Target: Ribbon-helix-helix protein CopG domain-containing protein, from Limosilactobacillus.

Target sequence: MPKQTTIRLPIELTQSVDELAERLGFSRSDIIKTAILRYLLTDRLNDFNETTVGSGNFVRTVIYLNDNLKGYLKQLSSATNTSINALIIYATLKTCDHYSKLLTELGL

Starting nanobody binder, numbered sequentially along its chain: EVQLVESGGGLVQPGGSLRLSCTASGMTGSIKAMGWYRQAPGNQRELAATILGFGFLKYADSVKGRFTISRDKNTVYLQMNSLKPEDTAVYYCHLVSLSSSLTIPEYWGQGTQVTVSS

Computed backbone of the complex, before any changes:
């Protein structure tokens, strides 16, 4: 049963997520969950960087995660000494960059 | 079967330096994180320094500017300069490996004592 999870994203990143969501026909939550699956489960975090997109303003964002994925994020957060929020920002940035490039290559 | 072998601890005067090393053997997967935690008597184990992936360095605020972490393949190093009595602790090598499951395999060394005392 997916449960509500609140995260805080930089406003510029949120705008990028919403633009991508519209282009792909997904919700904001779907984009962010896809990011978690793609970049936090199987990635070695090789280019992880705690980057702030924009300076100063974060937007409260709600996503829906099941208990297994939420538990995994808690373990990853503890094991890497990195907040869940920072990990999700990393994954979301990577996802936006990836699909922006892919859609451009495909002429979409 | 993953084993972490630490070395480099010891007794040093305040202001001195030590270099810790830790080598991982028996690895079958890639490394997500590798670094050092420390535990002083009566305290909880806390982060000293870690490398996420191969490039992002994290340090506890209490050691920034004095400790430098680096990694070469499966060996991680901690150069500890300007040591203070409060750095006295058992230092544990910590490794987080990549897994194909929804678990996060973590491995710990046996610990090496660092004592900073006049």
């Amino acid at each position: 049963m997916p449960k509500q999870t609140t995260i805080r994203l930089p406003i510029e990143l949120t705008q990028s997520v919403d633009e991508l969501a519209e282009r792909l026909g997904f919700s904001r939550s779907d984009i962010i969950k896809t990011a978690i699956l793609r970049y936090l489960l199987t990635d070695r975090l090789n280019d992880f960087n705690e980057t702030t997109v924009g300076s100063g303003n974060f937007v409260r964002t709600v996503i829906y995660l099941n208990d297994n994925l939420k538990g995994y994020l808690k373990q990853l957060s503890s094991a890497t000494n990195t907040s869940i929020n920072a990990l999700i920002i990393y994954a979301t940035l990577k996802t936006c960059d990836h699909y922006s490039k892919l859609l451009t290559e495909l002429g979409l | 079967e993953v084993q972490l072998v630490e070395s480099g601890g010891g007794l040093v005067q305040p202001g001195g330096s030590l270099r810790l090393s830790c080598t991982a053997s028996g690895m079958t997967g890639s490394i997500k994180a590798m670094g050092w935690y420390r535990q002083a008597p009566g305290n909880q184990r806390e982060l000293a320094a870690t490398i996420l992936g191969f490039g992002f360095l994290k340090y506890a605020d209490s050691v920034k500017g004095r400790f430098t972490i680096s990694r070469d393949k499966n060996t991680v190093y901690l150069q500890m300069n300007s040591l203070k009595p409060e750095d006295t602790a058992v230092y544990y090598c910590h490794l987080v490996s990549l897994s194909s499951s929804l678990t996060i395999p973590e491995y710990w060394g046996q610990g090496t004592q660092v004592t900073v005392s006049s």

All structures and binding effects described here are computed predictions; none were measured.

Q: Which better describes the F56L variant, in the binder's CDR2: a stronger predicted binder than the starting design, or a weaker one?

A: A weaker one. F56 rests against target F48, N49 and E50, whereas the leucine variant cannot be placed reliably. The broad aromatic ring may cover this patch better in this sequence context. The starting sequence remains the working design.

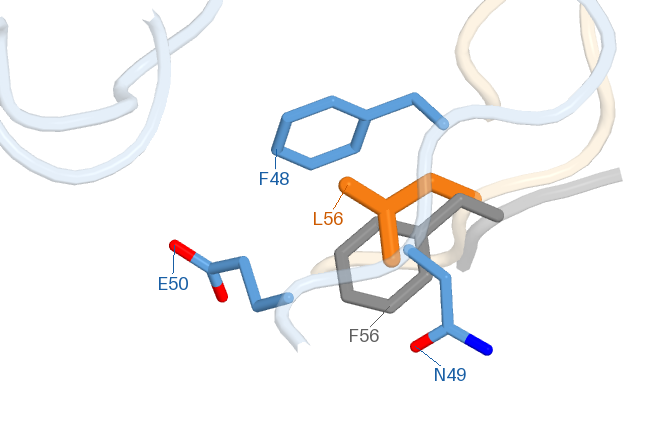
F56L laid onto the earlier pose, with the old side chain gray, the new one orange, and target F48, N49 and E50 blue. Dashes in these pictures mark polar contacts in a single prediction; the description keeps to bonds found in a majority of the models.

Q: True or false: the S30Q variant, in CDR1, is predicted to bind less tightly than the working design.

A: False; predicted binding is roughly equal. Both side chains touch target R44, and the longer glutamine also hydrogen-bonds to it. The backbone of binder I104 gains a hydrogen bond to target Q75, but binder R71 now lies near the like-charged R44, possibly offsetting these additions. S30 stays.

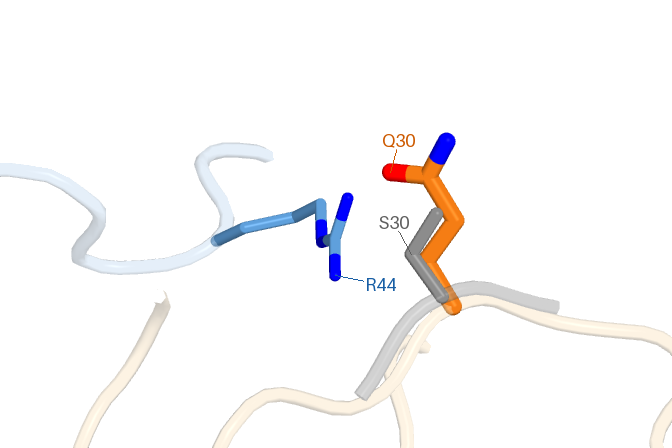
S30Q beside target R44.

Q: Is K32P, in CDR1, a predicted gain or loss for binding?

A: Seemingly a loss. K32 hydrogen-bonds to the backbone of target D43 and leans on target L76. Proline cannot donate that bond and may constrain the loop, though the variant's pose is too uncertain to check. K32 stays.

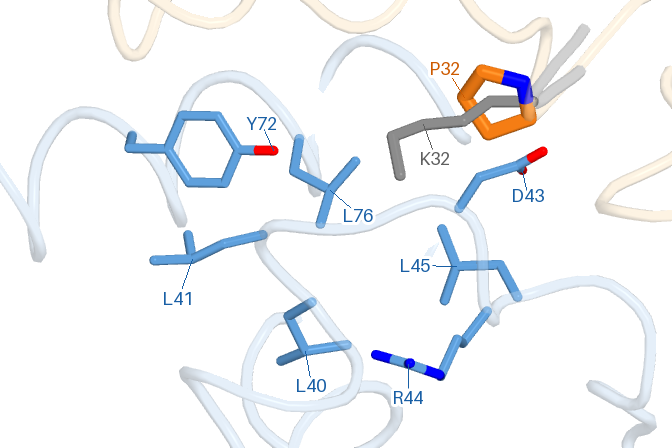
K32P among target residues including D43, R44 and L76.

Q: Is the I104V variant, in CDR3, expected to be a stronger or a weaker binder than the working design?

A: A stronger one. Valine keeps isoleucine's contacts with target helix residues Y72, Q75 and L76, while binder K32 trades its L76 contact for a hydrogen bond to Y72. A smaller hydrophobic side chain may fit this helix more comfortably. I104V joins the working design.

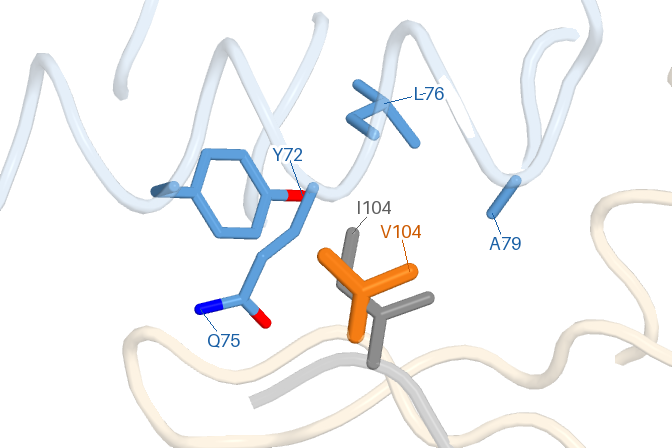
I104V beside target Y72, Q75, L76 and A79.

Q: True or false: E106Q, in CDR3, loosens predicted binding relative to the working design.

A: False; the prediction is about the same. Glutamate and glutamine both contact target A79, although binder H94 loses its contact with that alanine. The negative charge seems to matter little against this small nonpolar side chain. E106 stays.

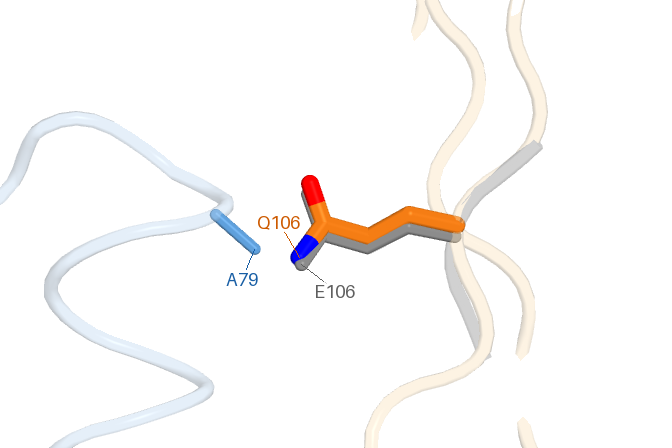
E106Q beside target A79.

Q: Would you expect G53S, in CDR2, to be a gain or a loss for binding?

A: A large predicted loss. G53 only grazes target R44 and L45; serine also brushes N46 and F48, and the binder shifts. Binder K32 loses its hydrogen bonds to target Y72 and the L40 backbone, finding the T42 backbone instead, and binder L47 leaves target N81. The original fit may need glycine's small size or backbone freedom. G53 stays.

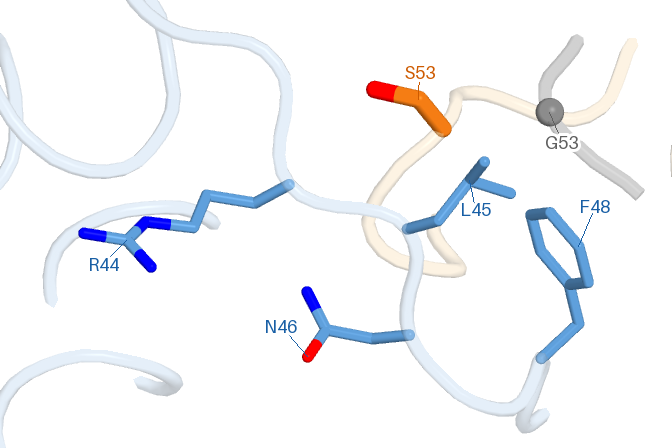
G53S near target R44, L45, N46 and F48.

Q: Which better describes the K32V variant, in CDR1: a stronger predicted binder than the working design, or a weaker one?

A: A much weaker one. In the working design, K32 lies against target R44 and hydrogen-bonds to target Y72 and the L40 backbone. The variant has no dependable pose, but a short nonpolar valine cannot supply those side-chain bonds, which probably explains the loss. K32 stays.

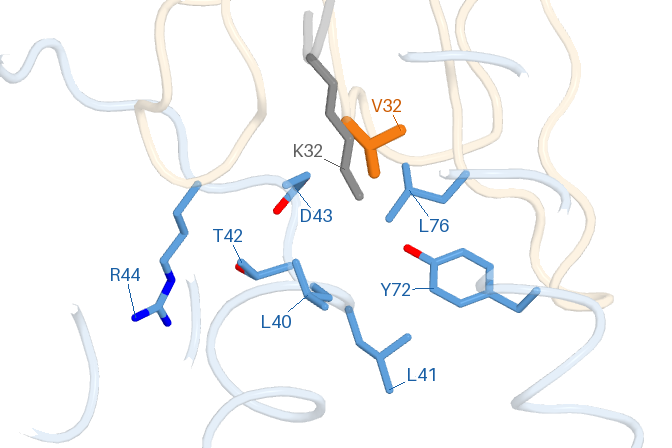
K32V among target residues including L40, R44 and Y72.

Q: True or false: the K32I variant is modelled as binding less tightly than the working design.

A: True, and by a wide margin. Again the binder cannot be positioned with confidence. Isoleucine offers more hydrocarbon than valine but still has no donor for target L40 or Y72, suggesting that hydrophobic bulk cannot replace lysine's amino group. K32 is retained.

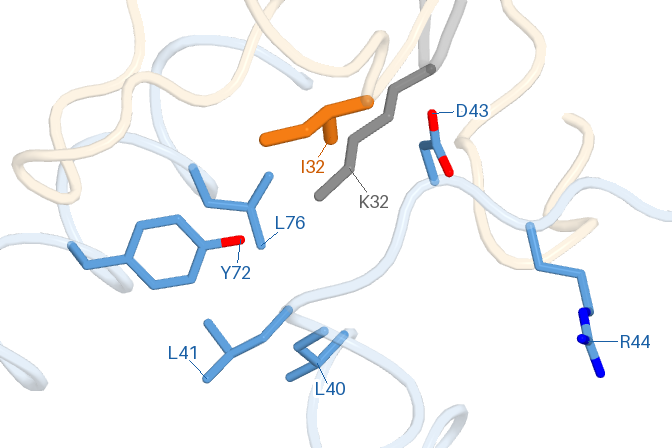
K32I among target residues including L40, D43 and Y72.

Q: Is L98V, in CDR3, a gain or a loss for computed binding?

A: Seemingly a gain. Leucine contacts target T42, while valine contacts both T42 and R44. Binder K32 loses its hydrogen bond to target Y72 but gains one to the L41 backbone and touches L76 again. The shorter side chain may let the target loop settle more snugly against the binder. The working design now carries L98V and I104V.

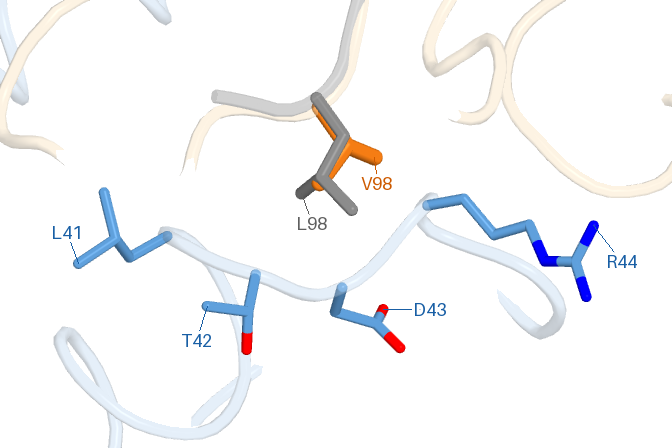
L98V beside target L41, T42, D43 and R44.

Q: Does K32Y, in CDR1, make a stronger or a weaker predicted binder than the working design?

A: A far weaker one. Lysine now hydrogen-bonds to the backbone of target L40, L41 and D43. Tyrosine bonds to the target Y39 backbone instead and touches L40, L76 and T80. The binder moves, gaining some contacts but separating its S30, L47 and L52 from target R44, N81 and F48, respectively. A rigid ring with a hydroxyl apparently cannot gather backbone carbonyls as lysine's flexible, charged tip can. K32 stays.

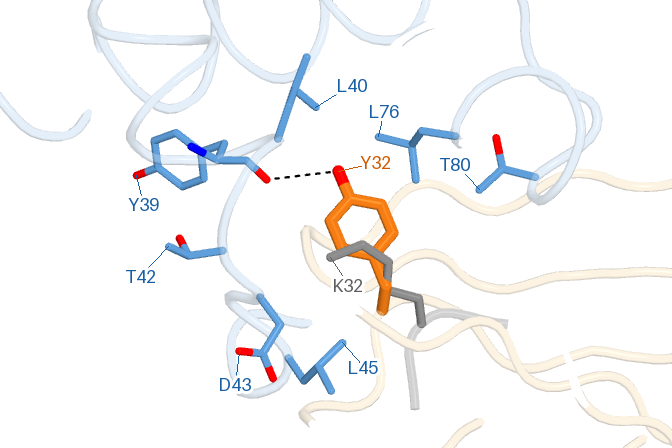
K32Y among target residues including Y39, L40, L76 and T80.

Q: True or false: the S101D variant, in CDR3, is expected to bind less tightly than the working design.

A: True; predicted binding falls sharply. Serine only skims target L41, and aspartate finds no lasting partner. The pose changes, and binder K32 exchanges its bonds to the target L40 and D43 backbone for one to T42. The added charge may disturb this arrangement, but the contacts at position 101 do not explain so large a loss. S101 stays.

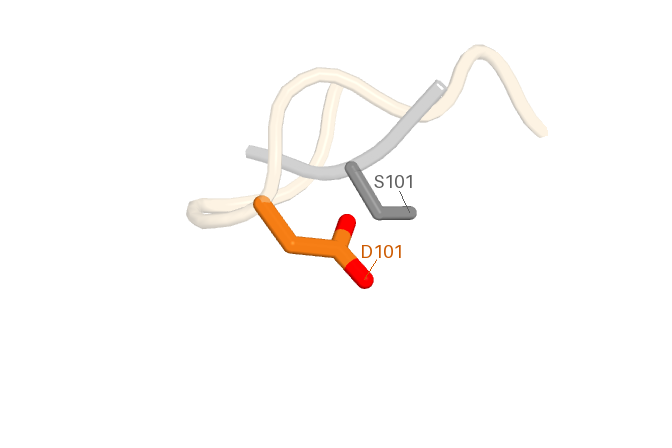
S101D with the old binder laid onto the new pose and no target residue near enough to draw.

Q: Would you call S30T, in CDR1, a predicted gain or loss for binding?

A: Seemingly a loss. Serine and threonine both lie against target R44, so the contacts offer no explanation. Since the larger glutamine is tolerated, threonine's branching near the backbone is a likelier cause than size alone. S30 stays.

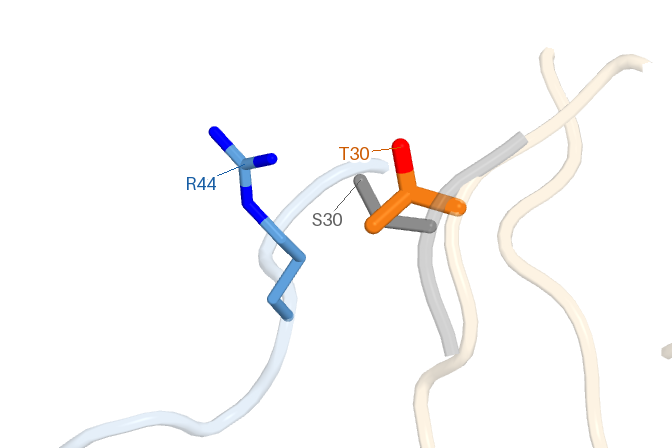
S30T beside target R44.

Q: Which better describes the L102I variant, in CDR3: a stronger modelled binder than the working design, or a weaker one?

A: Neither; it is predicted to bind equivalently. Leucine touches target L41, N68 and Y72. Isoleucine keeps only Y72, while binder F56 picks up target T51. Hydrophobic contact with the tyrosine may be what matters most here. L102 stays.

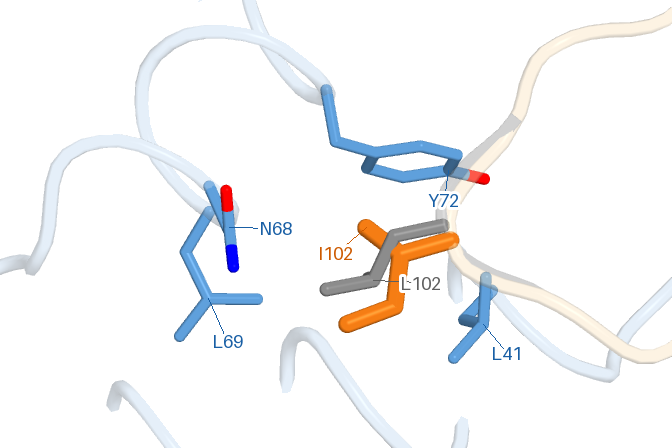
L102I near target L41, N68, L69 and Y72.

Q: True or false: S30Q, now alongside L98V and I104V, weakens predicted binding relative to the working design.

A: False; the two are again predicted to be about level. Glutamine contacts target R44 as serine does, this time without a hydrogen bond, so its extra length seems to add little. S30 stays.

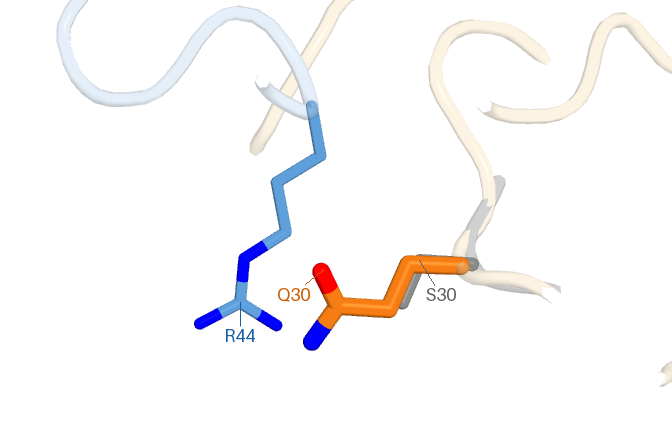
S30Q next to target R44.

Q: Is F56L, in CDR2, a predicted gain or loss when made in the current working design?

A: Seemingly neither; a wash. Leucine keeps target F48 and E50 but gives up N49. Binder K32 and L52 gain contact with target L45, and binder S99 forms a backbone-to-backbone hydrogen bond with target L41. The same substitution is unfavorable in the starting design, so the interface with both valines may depend less on the ring. F56 stays.

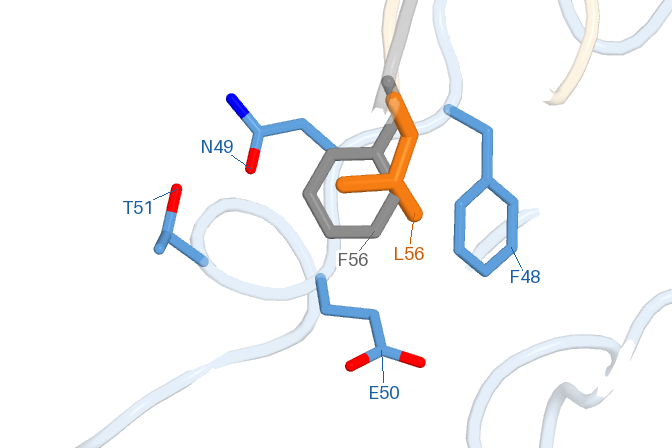
F56L beside target F48, N49, E50 and T51.

Q: Is the G53I variant, in CDR2, predicted to be a stronger or a weaker binder than the working design?

A: A much weaker one. Glycine lightly brushes target R44, L45 and N46, whereas isoleucine presses on L45 and the binder repositions. Binder K32 loses target R44 and its bonds to the L40 and L41 backbone, bonding to Y39 instead. As with serine, adding a side chain here appears to upset K32's placement. G53 stays.

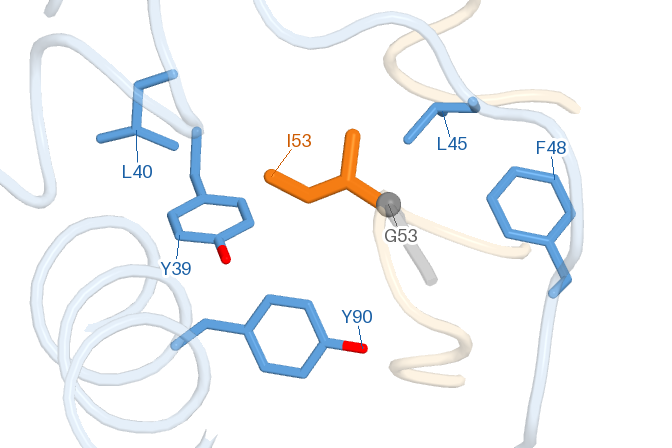
G53I with the old binder laid onto the new pose, near target residues including Y39, L45 and F48.

Q: True or false: the F54G variant, in CDR2, is predicted to bind less tightly than the working design.

A: False; it is predicted to bind more tightly. Phenylalanine rests on target N46, which glycine scarcely reaches. However, the neighboring binder G53 now hydrogen-bonds through its backbone to both the backbone and side chain of target R44, and binder K32 trades target L76 for L45. Removing the ring plausibly gives CDR2 the room or flexibility to form these bonds. F54G joins the working design.

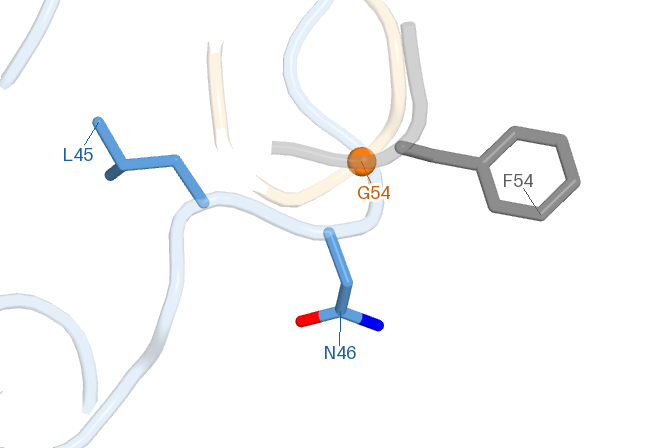
F54G near target L45 and N46.

The best design overall combines F54G, L98V and I104V. It is predicted to bind far better than the start, with moderate confidence in its modelled interface.

Final sequence: EVQLVESGGGLVQPGGSLRLSCTASGMTGSIKAMGWYRQAPGNQRELAATILGGGFLKYADSVKGRFTISRDKNTVYLQMNSLKPEDTAVYYCHLVSVSSSLTVPEYWGQGTQVTVSS

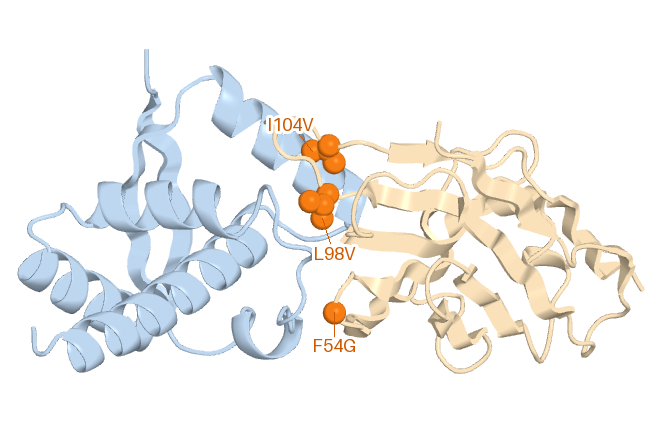
The final complex, with the target pale blue, the binder pale orange and the side chains that differ from the start as orange spheres.

Against this target, the predictions favor a binder that hydrogen-bonds to the backbone of the loop from L40 to R44. Binder K32 reaches target L40, L41 and D43, while binder G53, with another glycine at 54, engages R44. They also favor compact hydrophobic side chains in CDR3: valine at 98 against target T42 and R44, and valine at 104 against target Y72, Q75 and L76. Either leucine or isoleucine serves at 102.

Binder L52 and F56 cover target F48, with leucine tolerated at 56 only in the design carrying both valines. Binder K58 forms a salt bridge with target E50, binder Y37 and L47 meet target N81, and binder H94, V96 and E106 surround target A79. Of these six, only position 106 is varied, and it accepts glutamine.

The predictions disfavor proline, valine, isoleucine or tyrosine at binder position 32, serine or isoleucine at 53, aspartate at 101 and threonine at 30. Positions 53 and 101 show that a residue with little direct contact is not necessarily free to change.